# Nanobody mutations against Corynebacterium HPr

The target is HPr from Corynebacterium, a small phosphocarrier protein of the bacterial sugar phosphotransferase system. The site combines a hydrophobic helical patch with a neighbouring helix and loops bearing polar and acidic side chains.

Target sequence: MATQHVHVGSKVGIHARPASVIAERASRFQEEILIELIDSPEPDNEPADASSTLMLMALGAGYGDEVTITSTNAVAVEQIAQLIAQDLSD

Starting nanobody: ELQLVESGGGLVQAGGSLTVSCAASGRAISLLHVGWSRQAPGKERELVAVISSSGSKVYADTVKGRFTISRDNAKNTLYLQMNSLKPEDTAMYYCAAEIPEDPAYLYWGQGTQVTVSG

In silico complex, binder last:
């Protein structure tokens, strides 16, 4: 099980366009990739499936927020972390 | 072709409860990521709650345990139970769906109006 922490690099946060870019990349892996907002104000939320644009948008992660990425595929964790850290607003 | 039709909206007093429904056709809801958003006049559309195909649920902070998302796979229907309603919950409520194999495109219903009077 691989885990990485990153800060959201998109200036608009993980809105529809950054979320769709992340989800498209995540969907190319067979393994489940989970994302959690660190210090989430909603403690009952379950981890978001990174392959779902809807779940990523609902995560509520804004610019600079820290998230945790978890998967059994360490390559997937690294690629998704790099993507989240980029500014995908443009 | 996946189609989504919302129903169950209406006028309700503050503090009251209401359930809205979204009937899906063309695809089994159990194979979709589905959720609810809302849009008040003059404001941007806001995600409220999502349930993944595997059953994982995520809620927006603004609904603070007052709303519960659920689905009935046999009826191919998505629900949102709204409790302790406030005037600020007044909005057009939209059902949204995502086919996991094509996450770049979201499907939307026409919406159902929920109005909460103080």
């Amino acid at each position: 099980m691989a885990t990485q922490h990153v800060h959201v690099g998109s200036k608009v946060g993980i809105h529809a366009r950054p979320a769709s870019v992340i989800a498209e990349r995540a969907s190319r892996f067979q393994e489940e990739i989970l994302i959690e907002l660190i210090d989430s104000p909603e403690p009952d939320n379950e981890p978001a499936d990174a392959s779902s644009t809807l779940m990523l948008m609902a995560l509520g992660a804004g610019y600079g927020d820290e998230v945790t990425i978890t998967s059994t595929n360490a390559v997937a964790v690294e690629q998704i972390a790099q993507l989240i850290a980029q500014d995908l607003s443009d | 072709e996946l189609q989504l039709v919302e129903s169950g909206g209406g006028l309700v007093q503050a503090g009251g409860s209401l359930t809205v429904s979204c009937a899906a056709s063309g695809r089994a809801i159990s194979l979709l990521h589905v959720g609810w958003s809302r849009q008040a006049p003059g404001k941007e559309r806001e995600l409220v709650a999502v349930i993944s195909s595997s059953g994982s649920k995520v809620y927006a902070d603004t609904v603070k345990g007052r709303f519960t998302i659920s689905r009935d796979n046999a009826k191919n229907t998505l629900y949102l139970q709204m409790n302790s309603l406030k005037p600020e919950d007044t909005a057009m409520y939209y059902c949204a769906a995502e086919i996991p194999e094509d996450p770049a495109y979201l499907y939307w219903g026409q919406g159902t109006q929920v109005t909460v009077s103080g």

All structures and effects on binding come from computational prediction, so they are plausible estimates rather than measurements. Numbering runs sequentially along each chain, without an antibody scheme. Target residues are marked HPr, and all others belong to the nanobody. Each mutant is compared with the parent sequence, the best design up to that point.

## Y59->V

Y59 in CDR2 hydrogen bonds through its backbone to HPr N45. With valine here, predicted binding is about the same. The bond persists, presumably because it does not need the tyrosine ring.

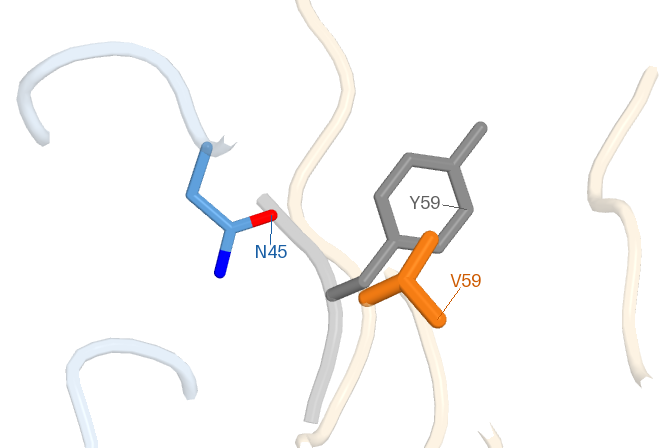
Y59->V beside HPr N45, with the old side chain gray, the new one orange and target residues blue. Only one of the repeated predictions is pictured each time, with dashes for its possible hydrogen bonds; the discussion ignores those that don't recur across predictions.

## H33->N and S56->H

H33 in CDR1 rests against HPr S52, while S56 in CDR2 hydrogen bonds to HPr E46. The mutant scores level with the parent sequence. N33 bonds to HPr S52, and H56 keeps the bond to HPr E46. Elsewhere, a bond gained to HPr S20 may offset those lost to HPr N45 and T53.

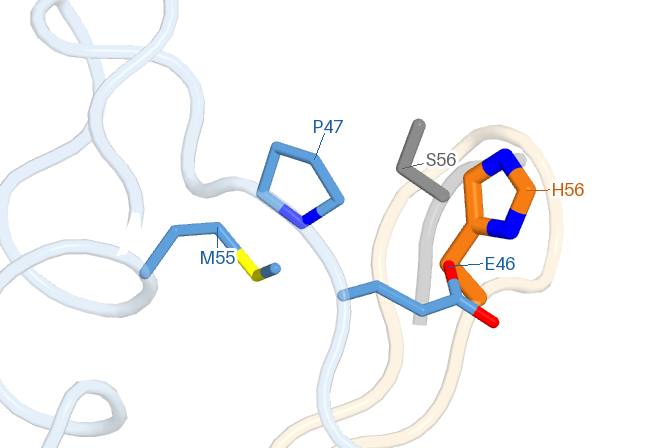
S56->H with HPr E46, P47 and M55.

## P103->T

P103 in CDR3 contacts HPr A23, and its backbone bonds to HPr T53. Threonine leaves predicted binding essentially unchanged. The backbone bond stays and the HPr A23 contact goes, suggesting that the latter contributes little.

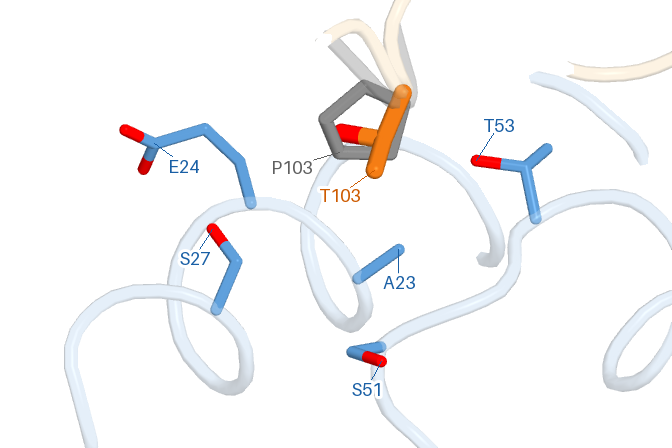
P103->T with HPr A23, S27 and T53.

## H33->N, I99->T and D102->N

H33 lies against HPr S52, whereas I99 and D102 in CDR3 have no lasting target contact. Together the mutations score about the same as the parent sequence. N33 again bonds to HPr S52, perhaps balancing lost bonds to HPr N45 and T53. T99 and N102 stay out of the interface.

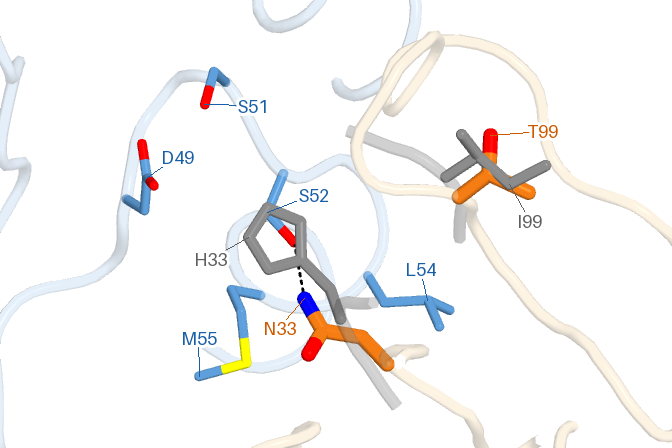
H33->N and I99->T with HPr S52, L54 and M55.

## G35->W

G35 in CDR1 only grazes HPr L54. The tryptophan mutant is expected to be a much weaker binder. It has no reliable placement on the target, possibly because the indole fills space that HPr L54 needs.

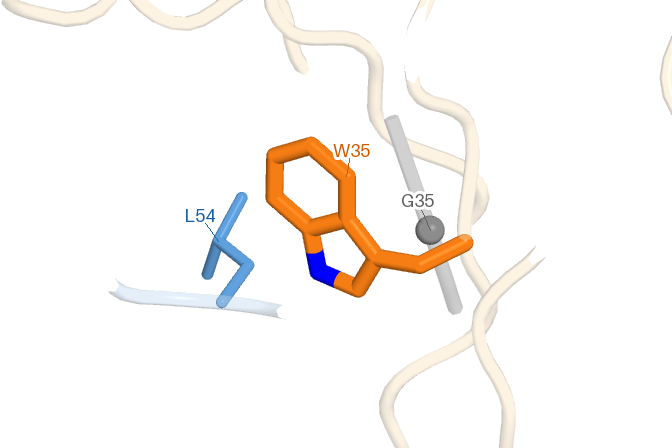
G35->W with HPr L54.

## S52->A, E98->K and P100->S

Nanobody S52 in CDR2 contacts HPr M55. In CDR3, E98 hydrogen bonds to HPr S52 and T53 and to the backbone of HPr T53 and L54, while P100 has no regular partner. Predicted binding is far weaker, and no convincing complex forms. Lysine cannot accept hydrogen bonds as glutamate does, making E98->K the likeliest cause, although it is not tested alone.

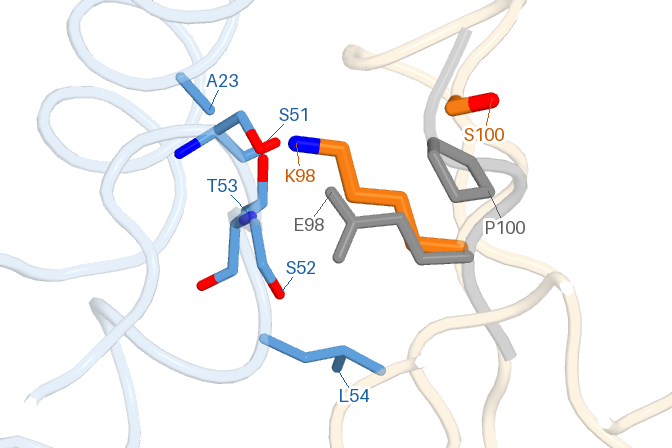
E98->K and P100->S, overlaid on the parent's pose, with HPr S52, T53 and L54.

## H33->S and P100->Q

H33 touches HPr S52, and P100 lies outside the interface. This mutant scores below the parent sequence. S33 only brushes HPr S52 and L54, and Q100 finds no partner. V58 loses contact with HPr N45, and E98 loses its bond to the HPr T53 side chain. Serine may be too short to replace histidine, though Q100 could also contribute.

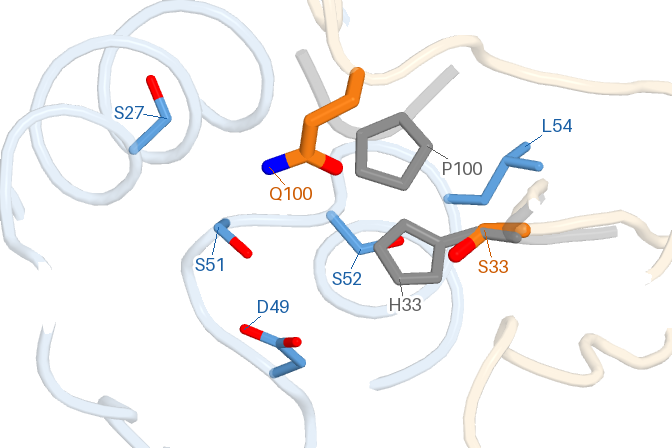
H33->S and P100->Q with HPr S27, S52 and L54.

## G55->H, A96->I and E98->K

G55 in CDR2 skims HPr E46, A96 in CDR3 sits against HPr L54, and E98 bonds along HPr S52 to L54. The mutant scores far below the parent sequence, and its position on the target is uncertain. A second large drop with E98->K points to the lost carboxylate, but isoleucine might also crowd HPr L54.

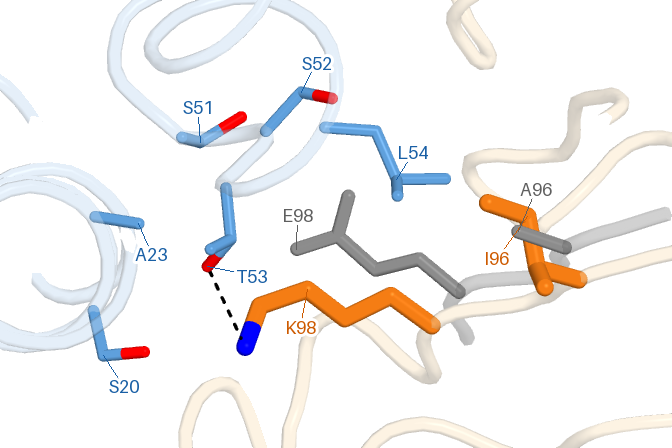
E98->K and A96->I with HPr S52, T53 and L54.

## S56->G, Y59->R and A104->L

S56 bonds to HPr E46, the Y59 backbone bonds to HPr N45, and A104 in CDR3 just reaches HPr S20. Predicted binding hardly changes. R59 adds a salt bridge to HPr E42 and L104 meets HPr E24, but G56 loses the bond to HPr E46 and P103 leaves HPr A23. The gains and losses may cancel.

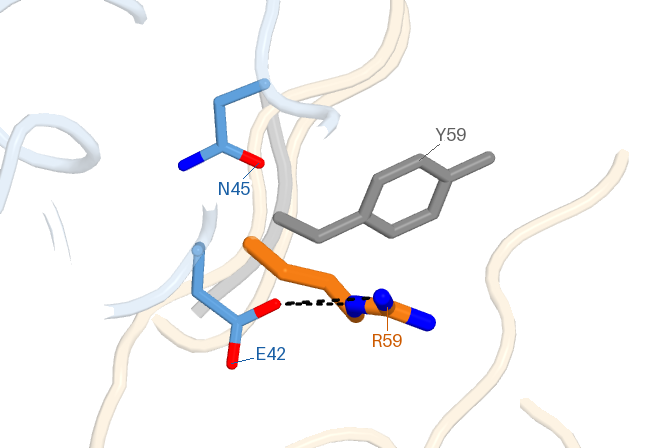
Y59->R with HPr E42 and N45.

## H33->V

H33, which leans on HPr S52, becomes valine. Predicted binding is stronger, and this mutant becomes the parent sequence. V33 nestles against HPr L54 and M55. This nonpolar packing, which histidine, asparagine and serine do not provide, probably outweighs the lost V50 contact with HPr A58 and the lost bonds to HPr N45 and T53.

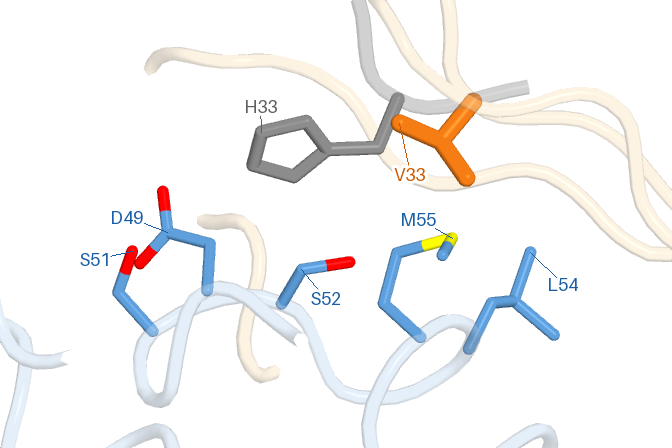
H33->V with HPr S52, L54 and M55.

## A104->P

In the new parent sequence, A104 contacts HPr A23 and E24 and makes backbone bonds to HPr S20 and T53. The proline mutant is expected to be a weaker binder. P104 holds none of these contacts, although V50 and E98 gain some packing. Proline lacks an amide hydrogen and restricts the backbone, and either could disturb this part of CDR3.

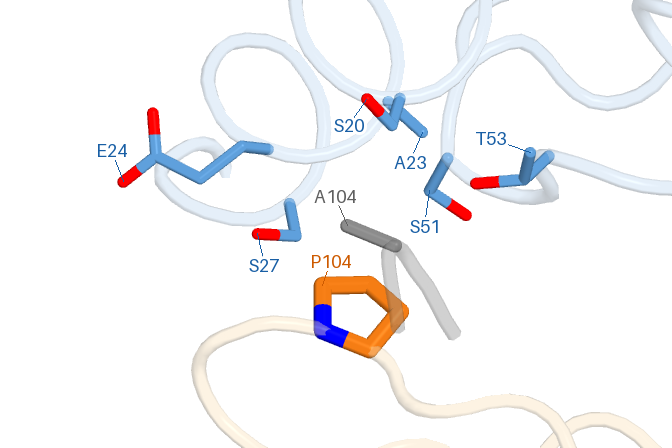
A104->P with HPr S20, A23, E24 and T53.

## A28->S, L31->G and D102->V

Neither A28 and L31 in CDR1 nor D102 in CDR3 consistently touches the target. The mutant scores above the parent sequence, and all three mutations are carried forward. The new residues also stay clear of HPr. E98 gains packing against HPr T53, and P103 trades its bond to that residue for contact with HPr S27. The loops may settle differently, but the contacts do not clearly explain the gain.

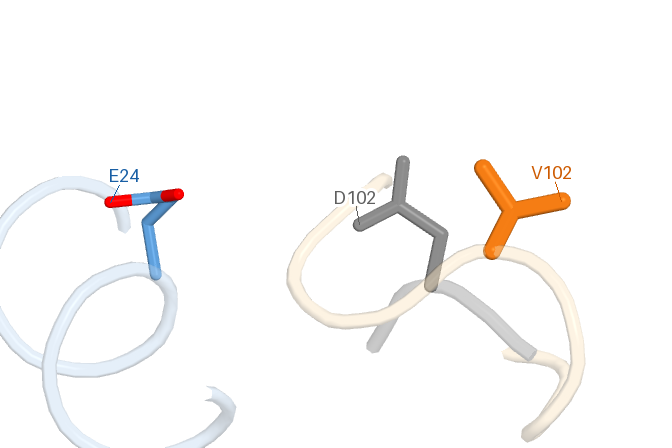
D102->V with HPr E24.

## V34->A and I99->T

V34 in CDR1 has only glancing contact with HPr L54, and I99 has no steady partner. Predicted binding is stronger, so both mutations join the parent sequence. Their own contacts are unchanged, while V50 shifts from HPr M55 to HPr A58 and E98 loses packing against HPr T53. The effect is probably indirect and cannot be assigned to either mutation.

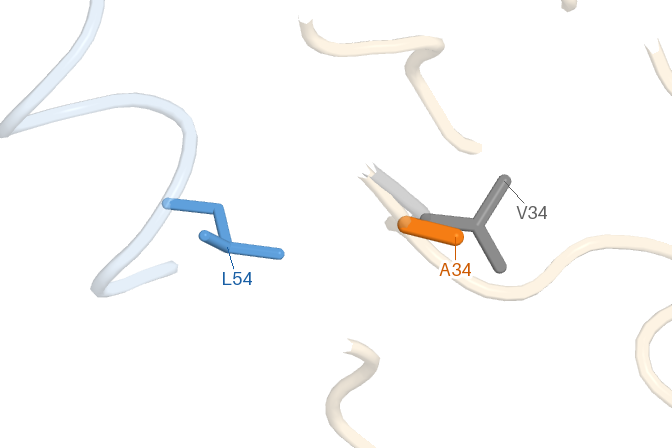
V34->A with HPr L54.

## S56->R and A104->P

S56 bonds to HPr E46, while A104 contacts HPr A23 and E24 and bonds through its backbone to HPr T53. The mutant scores far below the parent sequence. R56 forms a salt bridge with HPr E46, but S54 loses its bond there and K64 loses packing against HPr E42. P104 exchanges the alanine's contacts for HPr S27, which P103 leaves. Proline probably accounts for part of the drop, given its effect alone.

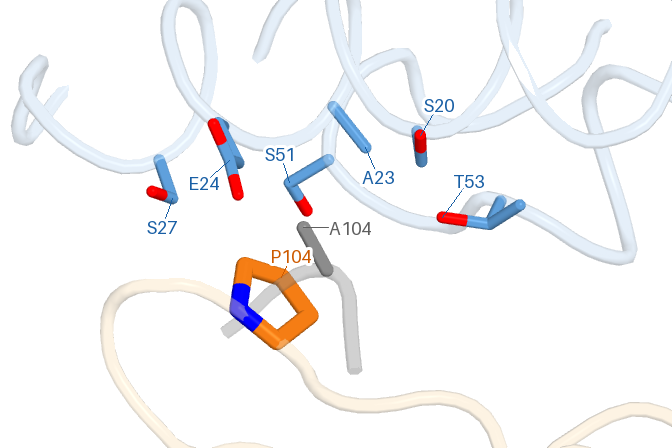
A104->P with HPr A23, E24, S27 and T53.

## V50->Y and V58->I

In CDR2, V50 lies against HPr L54 and A58, and V58 also meets HPr A58. Enlarging both makes predicted binding much weaker. Y50 contacts HPr M55 and A58, and I58 moves to HPr N45. Nanobody V33 and S52 lose HPr M55, and framework L47 loses HPr M57, suggesting that the added bulk pries the surfaces apart.

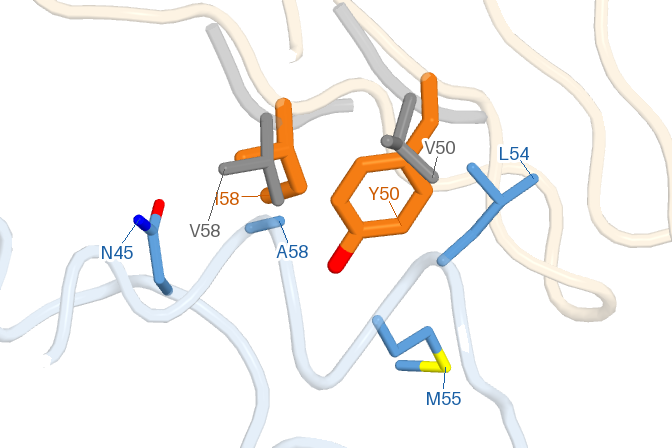
V50->Y and V58->I with HPr N45, L54, M55 and A58.

## V50->D, P103->D and A104->S

V50 touches HPr L54 and A58, P103 touches HPr S27, and A104 engages HPr A23, E24 and T53. This mutant is expected to be a far weaker binder. D50 retains only HPr L54, D103 has no stable contact, and S104 merely brushes HPr S51. Burying a charge against leucine is probably costly, though the lost CDR3 contacts may matter too.

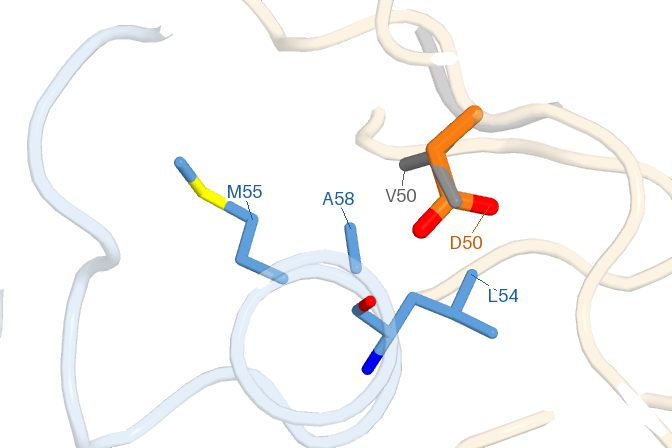
V50->D with HPr L54, M55 and A58.

## The resulting design

The best design carries A28->S, L31->G, H33->V, V34->A, I99->T and D102->V. It scores far above the starting nanobody, and its interface is predicted with moderate confidence.

Final nanobody: ELQLVESGGGLVQAGGSLTVSCAASGRSISGLVAGWSRQAPGKERELVAVISSSGSKVYADTVKGRFTISRDNAKNTLYLQMNSLKPEDTAMYYCAAETPEVPAYLYWGQGTQVTVSG

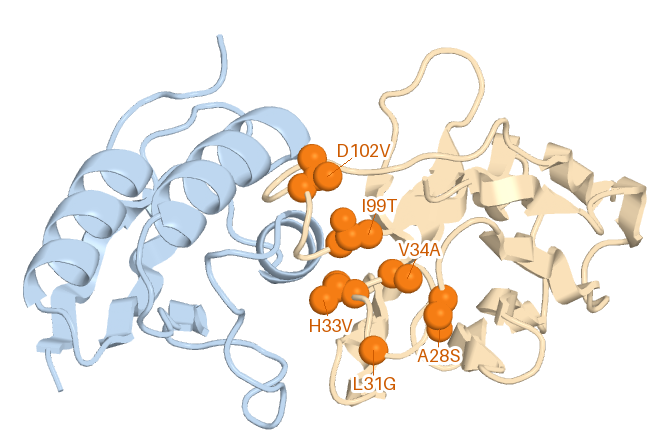
The whole final complex, with HPr pale blue, the nanobody pale orange and the mutated side chains as orange spheres.

## What the predictions favor

The predictions favor a closely fitting nonpolar surface around HPr L54, M55, M57 and A58, supplied by V33, L47, V50, V58, A96 and L106. Valine at position 33 is the only gain traced to a single mutation. The other retained mutations help as groups, with little direct contact.

Polar contacts surround this patch. Position 98 appears to need an acceptor such as glutamate for HPr S52 and the backbone of HPr T53 and L54. S54 and S56 hydrogen bond to HPr E46, and K64 pairs with HPr E42, although D61 places a like charge nearby. Alanine at 104 fits against HPr A23 and E24 while its backbone bonds to HPr T53.

The predictions disfavor tryptophan at 35 and proline at 104. On the less direct evidence of combined mutations, they also argue against lysine at 98, serine at 33, and a bulky or acidic side chain at 50. Neither mutant that adds a salt bridge to the acidic HPr loop scores above its parent, so preserving the nonpolar fit and the backbone hydrogen bonds appears to come first.